Mutations in a minibinder against a Kribbella HxlR family regulator

The target is a DNA-binding HxlR family transcriptional regulator from Kribbella: MKEPSNSCCTEEAFQWDTREDCDVRQILDRIGDKWSLLVVALLDSESMRFTELKRTIDGISQRMLTVTLRQLERDGLVKRTVHPVVPPRVDYELTPLGVTLHATIQSLVTWTETHQAEIATARARYDADASAQARYDTASVPSS

The starting binder has 67 residues: SEPERRRLLLRMIREAIREANERIEEREREGGDHHSRYALFADAIEAFLAVMLAKREHPAIMAALAQ

Folding the sequences together gives this model.
Amino acid sequence: MKEPSNSCCTEEAFQWDTREDCDVRQILDRIGDKWSLLVVALLDSESMRFTELKRTIDGISQRMLTVTLRQLERDGLVKRTVHPVVPPRVDYELTPLGVTLHATIQSLVTWTETHQAEIATARARYDADASAQARYDTASVPSS
Amino acid sequence: SEPERRRLLLRMIREAIREANERIEEREREGGDHHSRYALFADAIEAFLAVMLAKREHPAIMAALAQ
């Protein structure tokens, strides 16, 4: 169990944009990392081997995938399982905590998809009102 | 078969990731210093979305091929 060592999560206002040692900031740095989120997305509902992850994530180097997986494991989001077979098999999968992170990111995508028509309607209404105001302003200018 | 379906899925995901990476790289070249925390977060979400969309389309593609 970690000792509480920062107050950014327990204060009325977050100061996470200015503190490197803030746990909230460190977590947000993980989810703002492309390679980390690609791994999290790939491991949804299925374990994968290192070579499968590397092959699937276009453009990632072996070194970068290694660093990414270590960081996710350190954060408790991914677990590494070594199966004692010949040759040895190493699998990666989301932990229960990692599943909650995936679900959180997915909920943002779902919110956008669910509300896109409502947002488009509001946007169209705003644009129509702006055009009507422009016509009204032009028509109401005193002539002569 | 299951191994063939999984291989197709992973290929579709790889292509989706490649396309997302190309869009991200294009924005970086055009904008110079587009390395703000917000731009990096948006890029990560885009990449995540590319994988999830490929996973959603795979069952429909497999069903169409079976017909």

The site is mostly helical. It combines nonpolar target residues (I31, L37, L38, A41, L42, I57, I105, V109) with charged ones (K34, E46, E52, D58, E113), and the binder meets it with helices 1 and 2. All structures and binding outcomes here are computer predictions, not measurements. Each candidate is made from and compared with the reference, the best design so far.

Candidate 1. The mutation I17->R replaces a helix 1 isoleucine that rests against target L38 and I57. With this change, the binder is predicted to bind far less strongly. No reliable bound arrangement emerges, probably because a long, charged side chain fits poorly against these nonpolar residues.

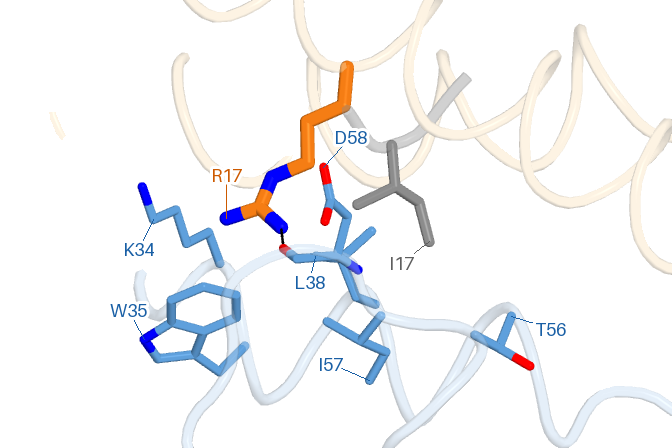
I17->R near target L38, T56 and I57, with the old side chain gray, the new one orange and target residues blue. The close-ups each come from a single predicted structure, whose polar contacts are dashed; the text follows the consensus of the predictions, so the two can differ.

Candidate 2. I45->N alters a helix 2 residue that only grazes target L37 and I105. In short, predicted binding is about the same. N45 still brushes L37, and neighboring binder residues trade a few contacts. The isoleucine seems to contribute little here.

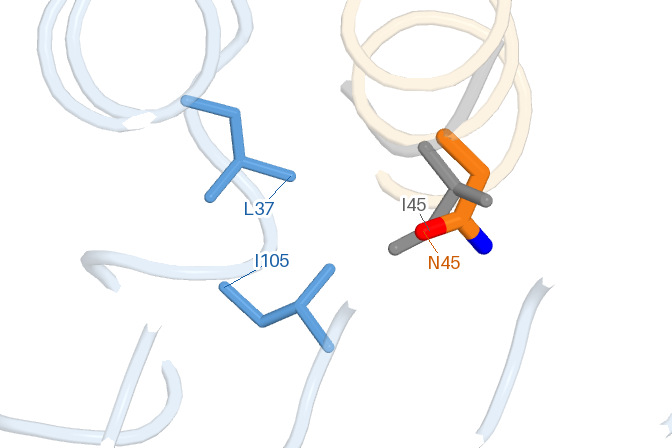
I45->N beside target L37 and I105.

Candidate 3. L49->A shortens a helix 2 side chain lying against target V109. The mutation makes for a better predicted binder, which becomes the reference. A49 keeps its contact, while binder I45 settles onto target I105 and binder F48 reaches target Q106 and V109. Contacts with target D29 and D33 are lost. The smaller residue may let this part of the helix sit closer.

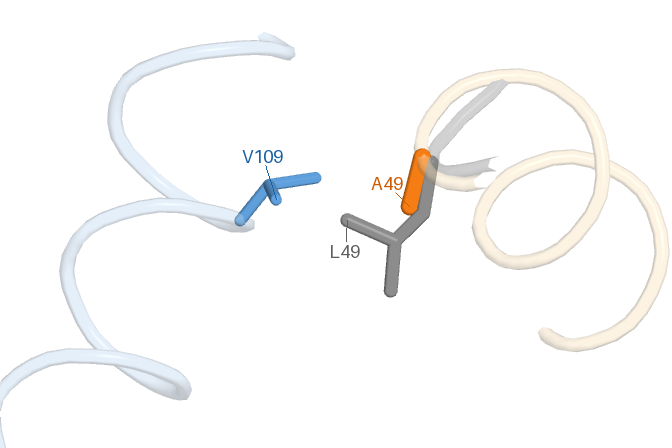
L49->A beside target V109.

Candidate 4. A44->R and K55->Y both alter helix 2. A44 sits against target G32, K34 and L37, and K55 hydrogen-bonds to the target backbone at A41, L42 and D44. So mutated, the binder is expected to bind far more weakly. It cannot be placed with confidence. Arginine may overfill the alanine's space, or tyrosine may fail to replace lysine's hydrogen bonds, but the effects cannot be separated.

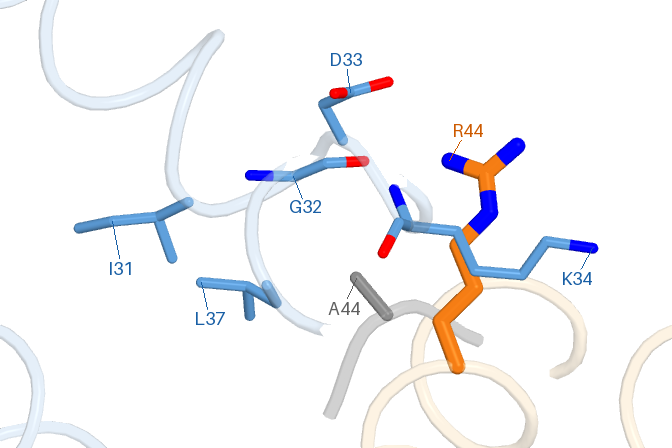
A44->R near target G32, K34 and L37, with the candidate laid onto the earlier design's pose.

Candidate 5. R37->F removes a helix 2 arginine that forms a salt bridge with target D17 but also lies against the like-charged target R25. The prediction, in brief, is little change in binding. F37 only skims target L28. Losing an attraction and a repulsion together may roughly cancel out.

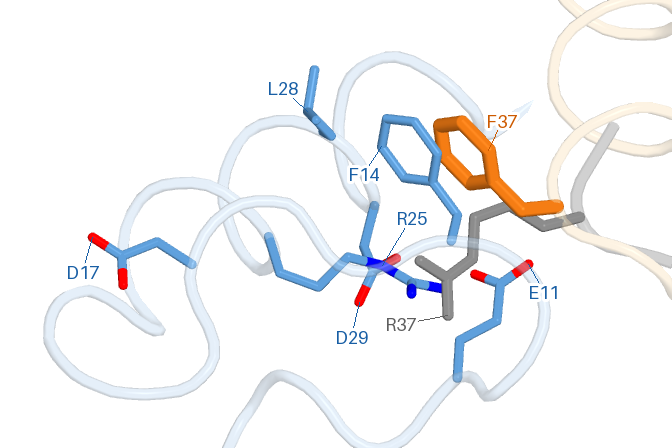
R37->F near target D17, R25, L28 and D29.

Candidate 6. N21->P replaces a helix 1 asparagine that hydrogen-bonds to target K34 and the backbone of target D58. The result is a worse predicted binder. P21 holds no lasting contact, although binder E22 now pairs with target K34 and binder M52 meets target D44. The lost hydrogen bonds and proline's tendency to disrupt helices are both plausible causes.

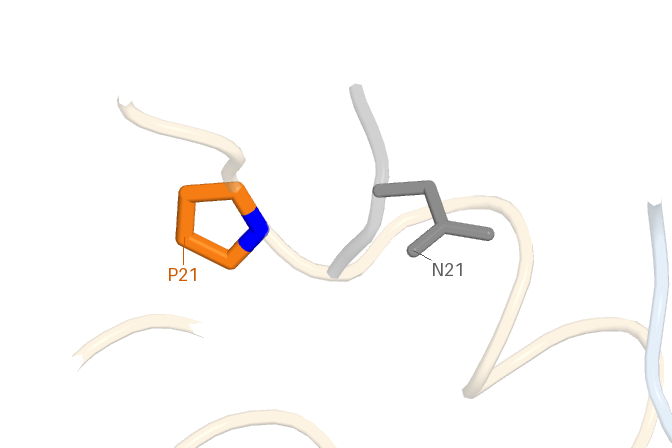
N21->P, with the old binder laid onto the new pose and no target residue near enough to draw.

Candidate 7. L10->K is combined with K55->Y. L10, in helix 1, lightly touches target M48 and T56, while K55 bonds to the target backbone at A41, L42 and D44. With both mutations, modelled binding is far weaker, and no dependable complex is found. Sharing K55->Y with candidate 4 casts suspicion on the tyrosine, but neither candidate isolates it.

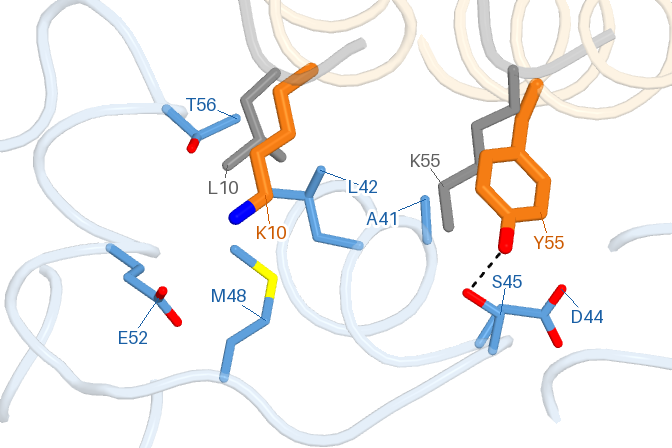
K55->Y and L10->K, with target A41, L42, D44, M48 and T56.

Candidate 8. I13->V and I17->N change two helix 1 isoleucines, the first contacting target L42 and T56, the second target L38 and I57. In short, binding is predicted to worsen. V13 keeps both partners, whereas N17 keeps L38, loses I57 and hydrogen-bonds to the backbone of target D58. Reduced nonpolar contact at position 17 would agree with candidate 1, though the smaller valine may also contribute.

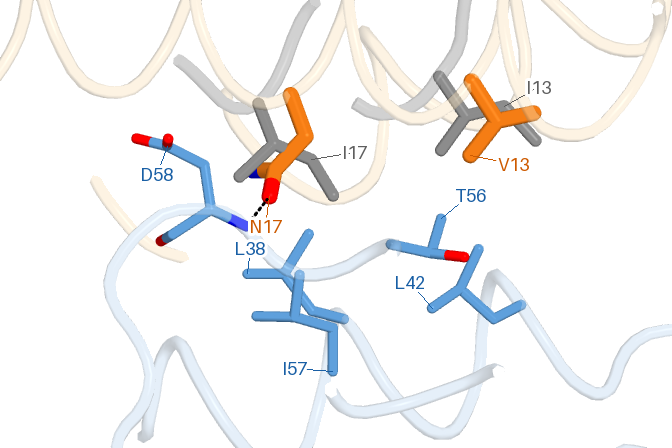
I17->N and I13->V, with target L38, L42, T56, I57 and D58.

Candidate 9. R37->I and L40->K both lie in helix 2. R37 pairs with target D17 and sits close to target R25, and L40 just reaches target G32. Together they make for a better predicted binder, and both are carried forward in the new reference. I37 grazes target R25 and D29, K40 grazes G32, and binder K55 loses its bond to target D44. Such sparse contacts do not explain the gain.

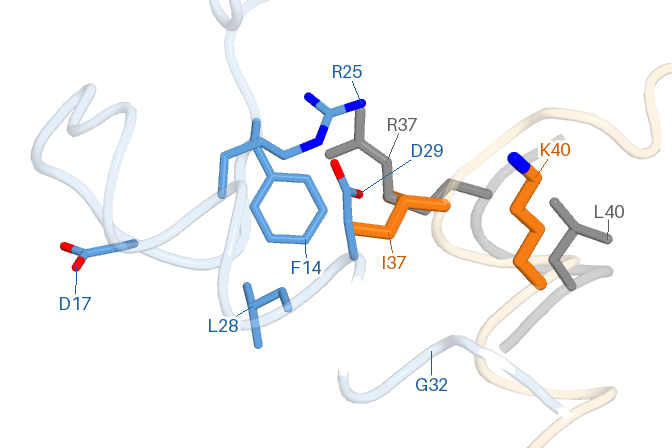
R37->I and L40->K, with target D17, R25, D29 and G32.

Candidate 10. F41->L replaces a helix 2 ring resting on target I31 and G32. The mutated binder is expected to bind about as strongly, so the reference stands. L41 keeps both contacts, although binder F48 loses target V109. This patch appears to accept a nonpolar side chain without needing a ring.

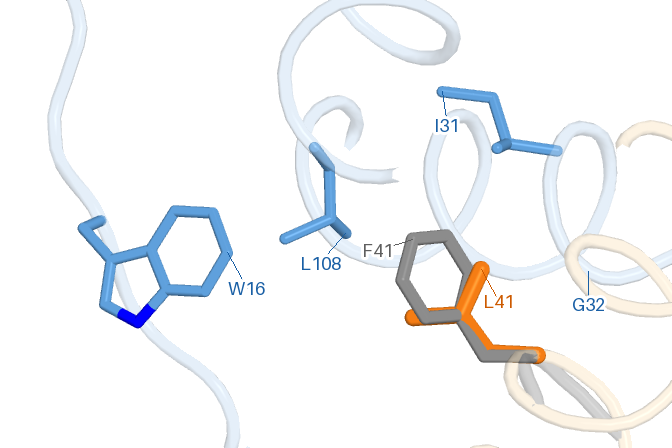
F41->L among target W16, I31, G32 and L108.

Candidate 11. I37->R is paired with L53->R in helix 2. I37 brushes target R25 and D29, and L53 has no consistent target partner. The prediction amounts to no real change in binding. R37 again lies near the positive R25, R53 finds no partner, and binder F41 loses target G32. Both mutated positions seem peripheral.

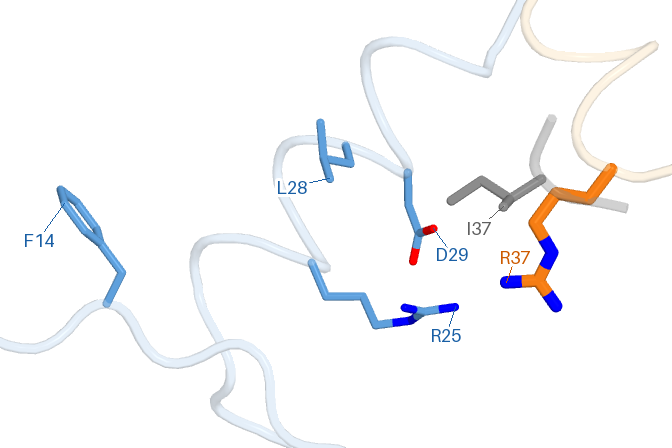
I37->R near target F14, R25, L28 and D29.

Candidate 12. R6->S and F48->T affect one helix each. R6 forms salt bridges with target E46 and E52, while F48 spans target L37, A41, H102, I105, Q106 and V109. The pair makes for a far worse predicted binder. S6 has no stable contact and T48 only skims the surface, while binder M52 shifts toward target I105, Q106 and V109. Lost charge pairing, lost packing or both could be responsible.

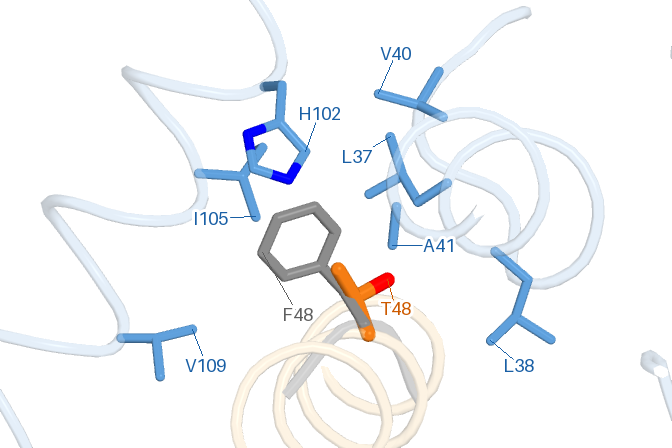
F48->T among target L37, A41, H102, I105 and V109.

Candidate 13. I24->Y and F41->Y introduce two tyrosines. I24, in helix 1, makes marginal contact with target K34, and F41 lies on target I31 and G32. With these mutations, the binder is predicted to bind less strongly. Y24 has no steady partner, while Y41 keeps both contacts and adds a hydrogen bond to the backbone of target L28. The contacts offer no clear cause, and neither mutation can be singled out.

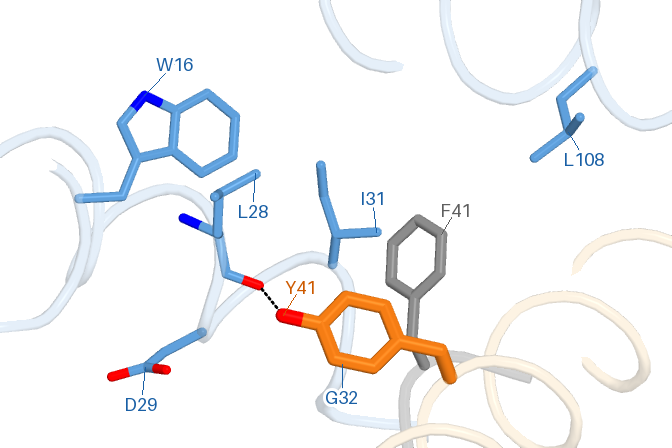
F41->Y near target L28, I31 and G32.

Candidate 14. I37->R alone replaces the isoleucine that grazes target R25 and D29. In brief, expected binding is about unchanged. R37 returns to the vicinity of R25, and binder R14 gains a salt bridge with target D58. This sequence differs from candidate 3 only by L40->K, which suggests that the lysine matters to the gain in candidate 9.

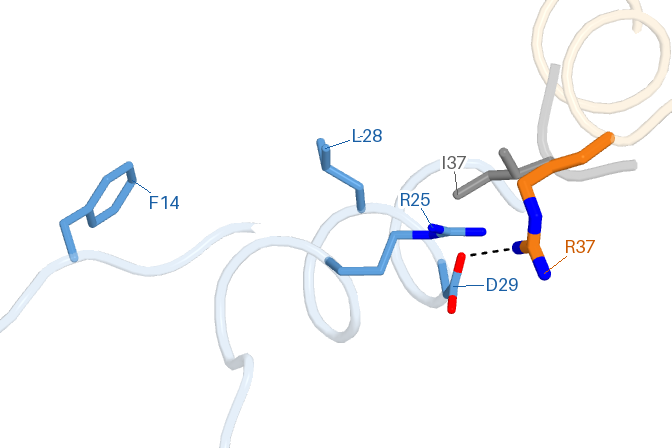
I37->R beside target R25, L28 and D29.

Candidate 15. F48->H changes the ring that contacts target L37, A41, H102, I105, Q106 and V109. This makes for an essentially unchanged binder in the prediction, and the reference is retained. H48 stays against L37, A41 and I105 and hydrogen-bonds to H102. A flat ring with a new polar bond may compensate for the narrower packing.

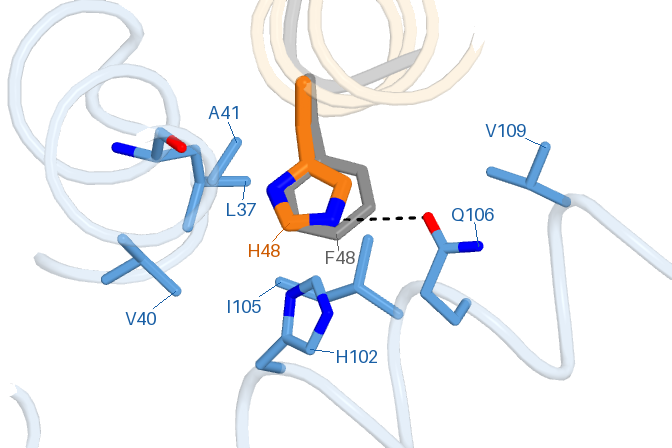
F48->H among target L37, A41, H102 and I105.

Candidate 16. R6->V removes the helix 1 arginine that bridges target E46 and E52. So changed, the binder is predicted to bind far less strongly. V6 makes no lasting contact, and binder I13 loses target L42. The salt bridges appear important, and their loss could account for candidate 12 even without F48->T.

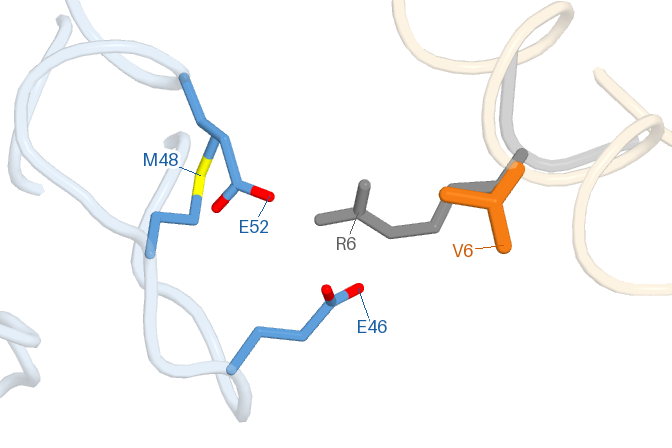
R6->V near target E46, M48 and E52.

The best design overall is candidate 9, which carries R37->I, L40->K and L49->A. It is predicted to bind better than the starting design, with a confidently modelled interface.

Its sequence is: SEPERRRLLLRMIREAIREANERIEEREREGGDHHSIYAKFADAIEAFAAVMLAKREHPAIMAALAQ

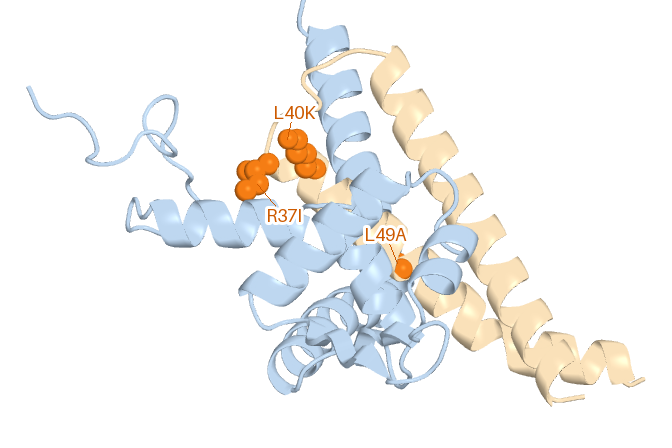
The final complex, with the target pale blue, the binder pale orange and the side chains that differ from the start as orange spheres.

On binder helix 1, the predictions favor arginine at position 6 to pair with target E46 and E52, a nonpolar residue at 17 against target L38 and I57, and a hydrogen-bonding asparagine at 21 facing target K34 and D58. They disfavor short, uncharged residues at 6, arginine at 17 and proline at 21.

On helix 2, they favor alanine over leucine at 49, next to target V109. Phenylalanine or histidine suits position 48, between target L37, A41 and I105, and phenylalanine or leucine suits 41, over target I31 and G32. Lysine at 40 may help, while 37, 45 and 53 tolerate the substitutions tried. On the weaker evidence of paired mutations, the predictions also favor keeping alanine at 44 and lysine at 55, and avoiding the tyrosine pair at 24 and 41.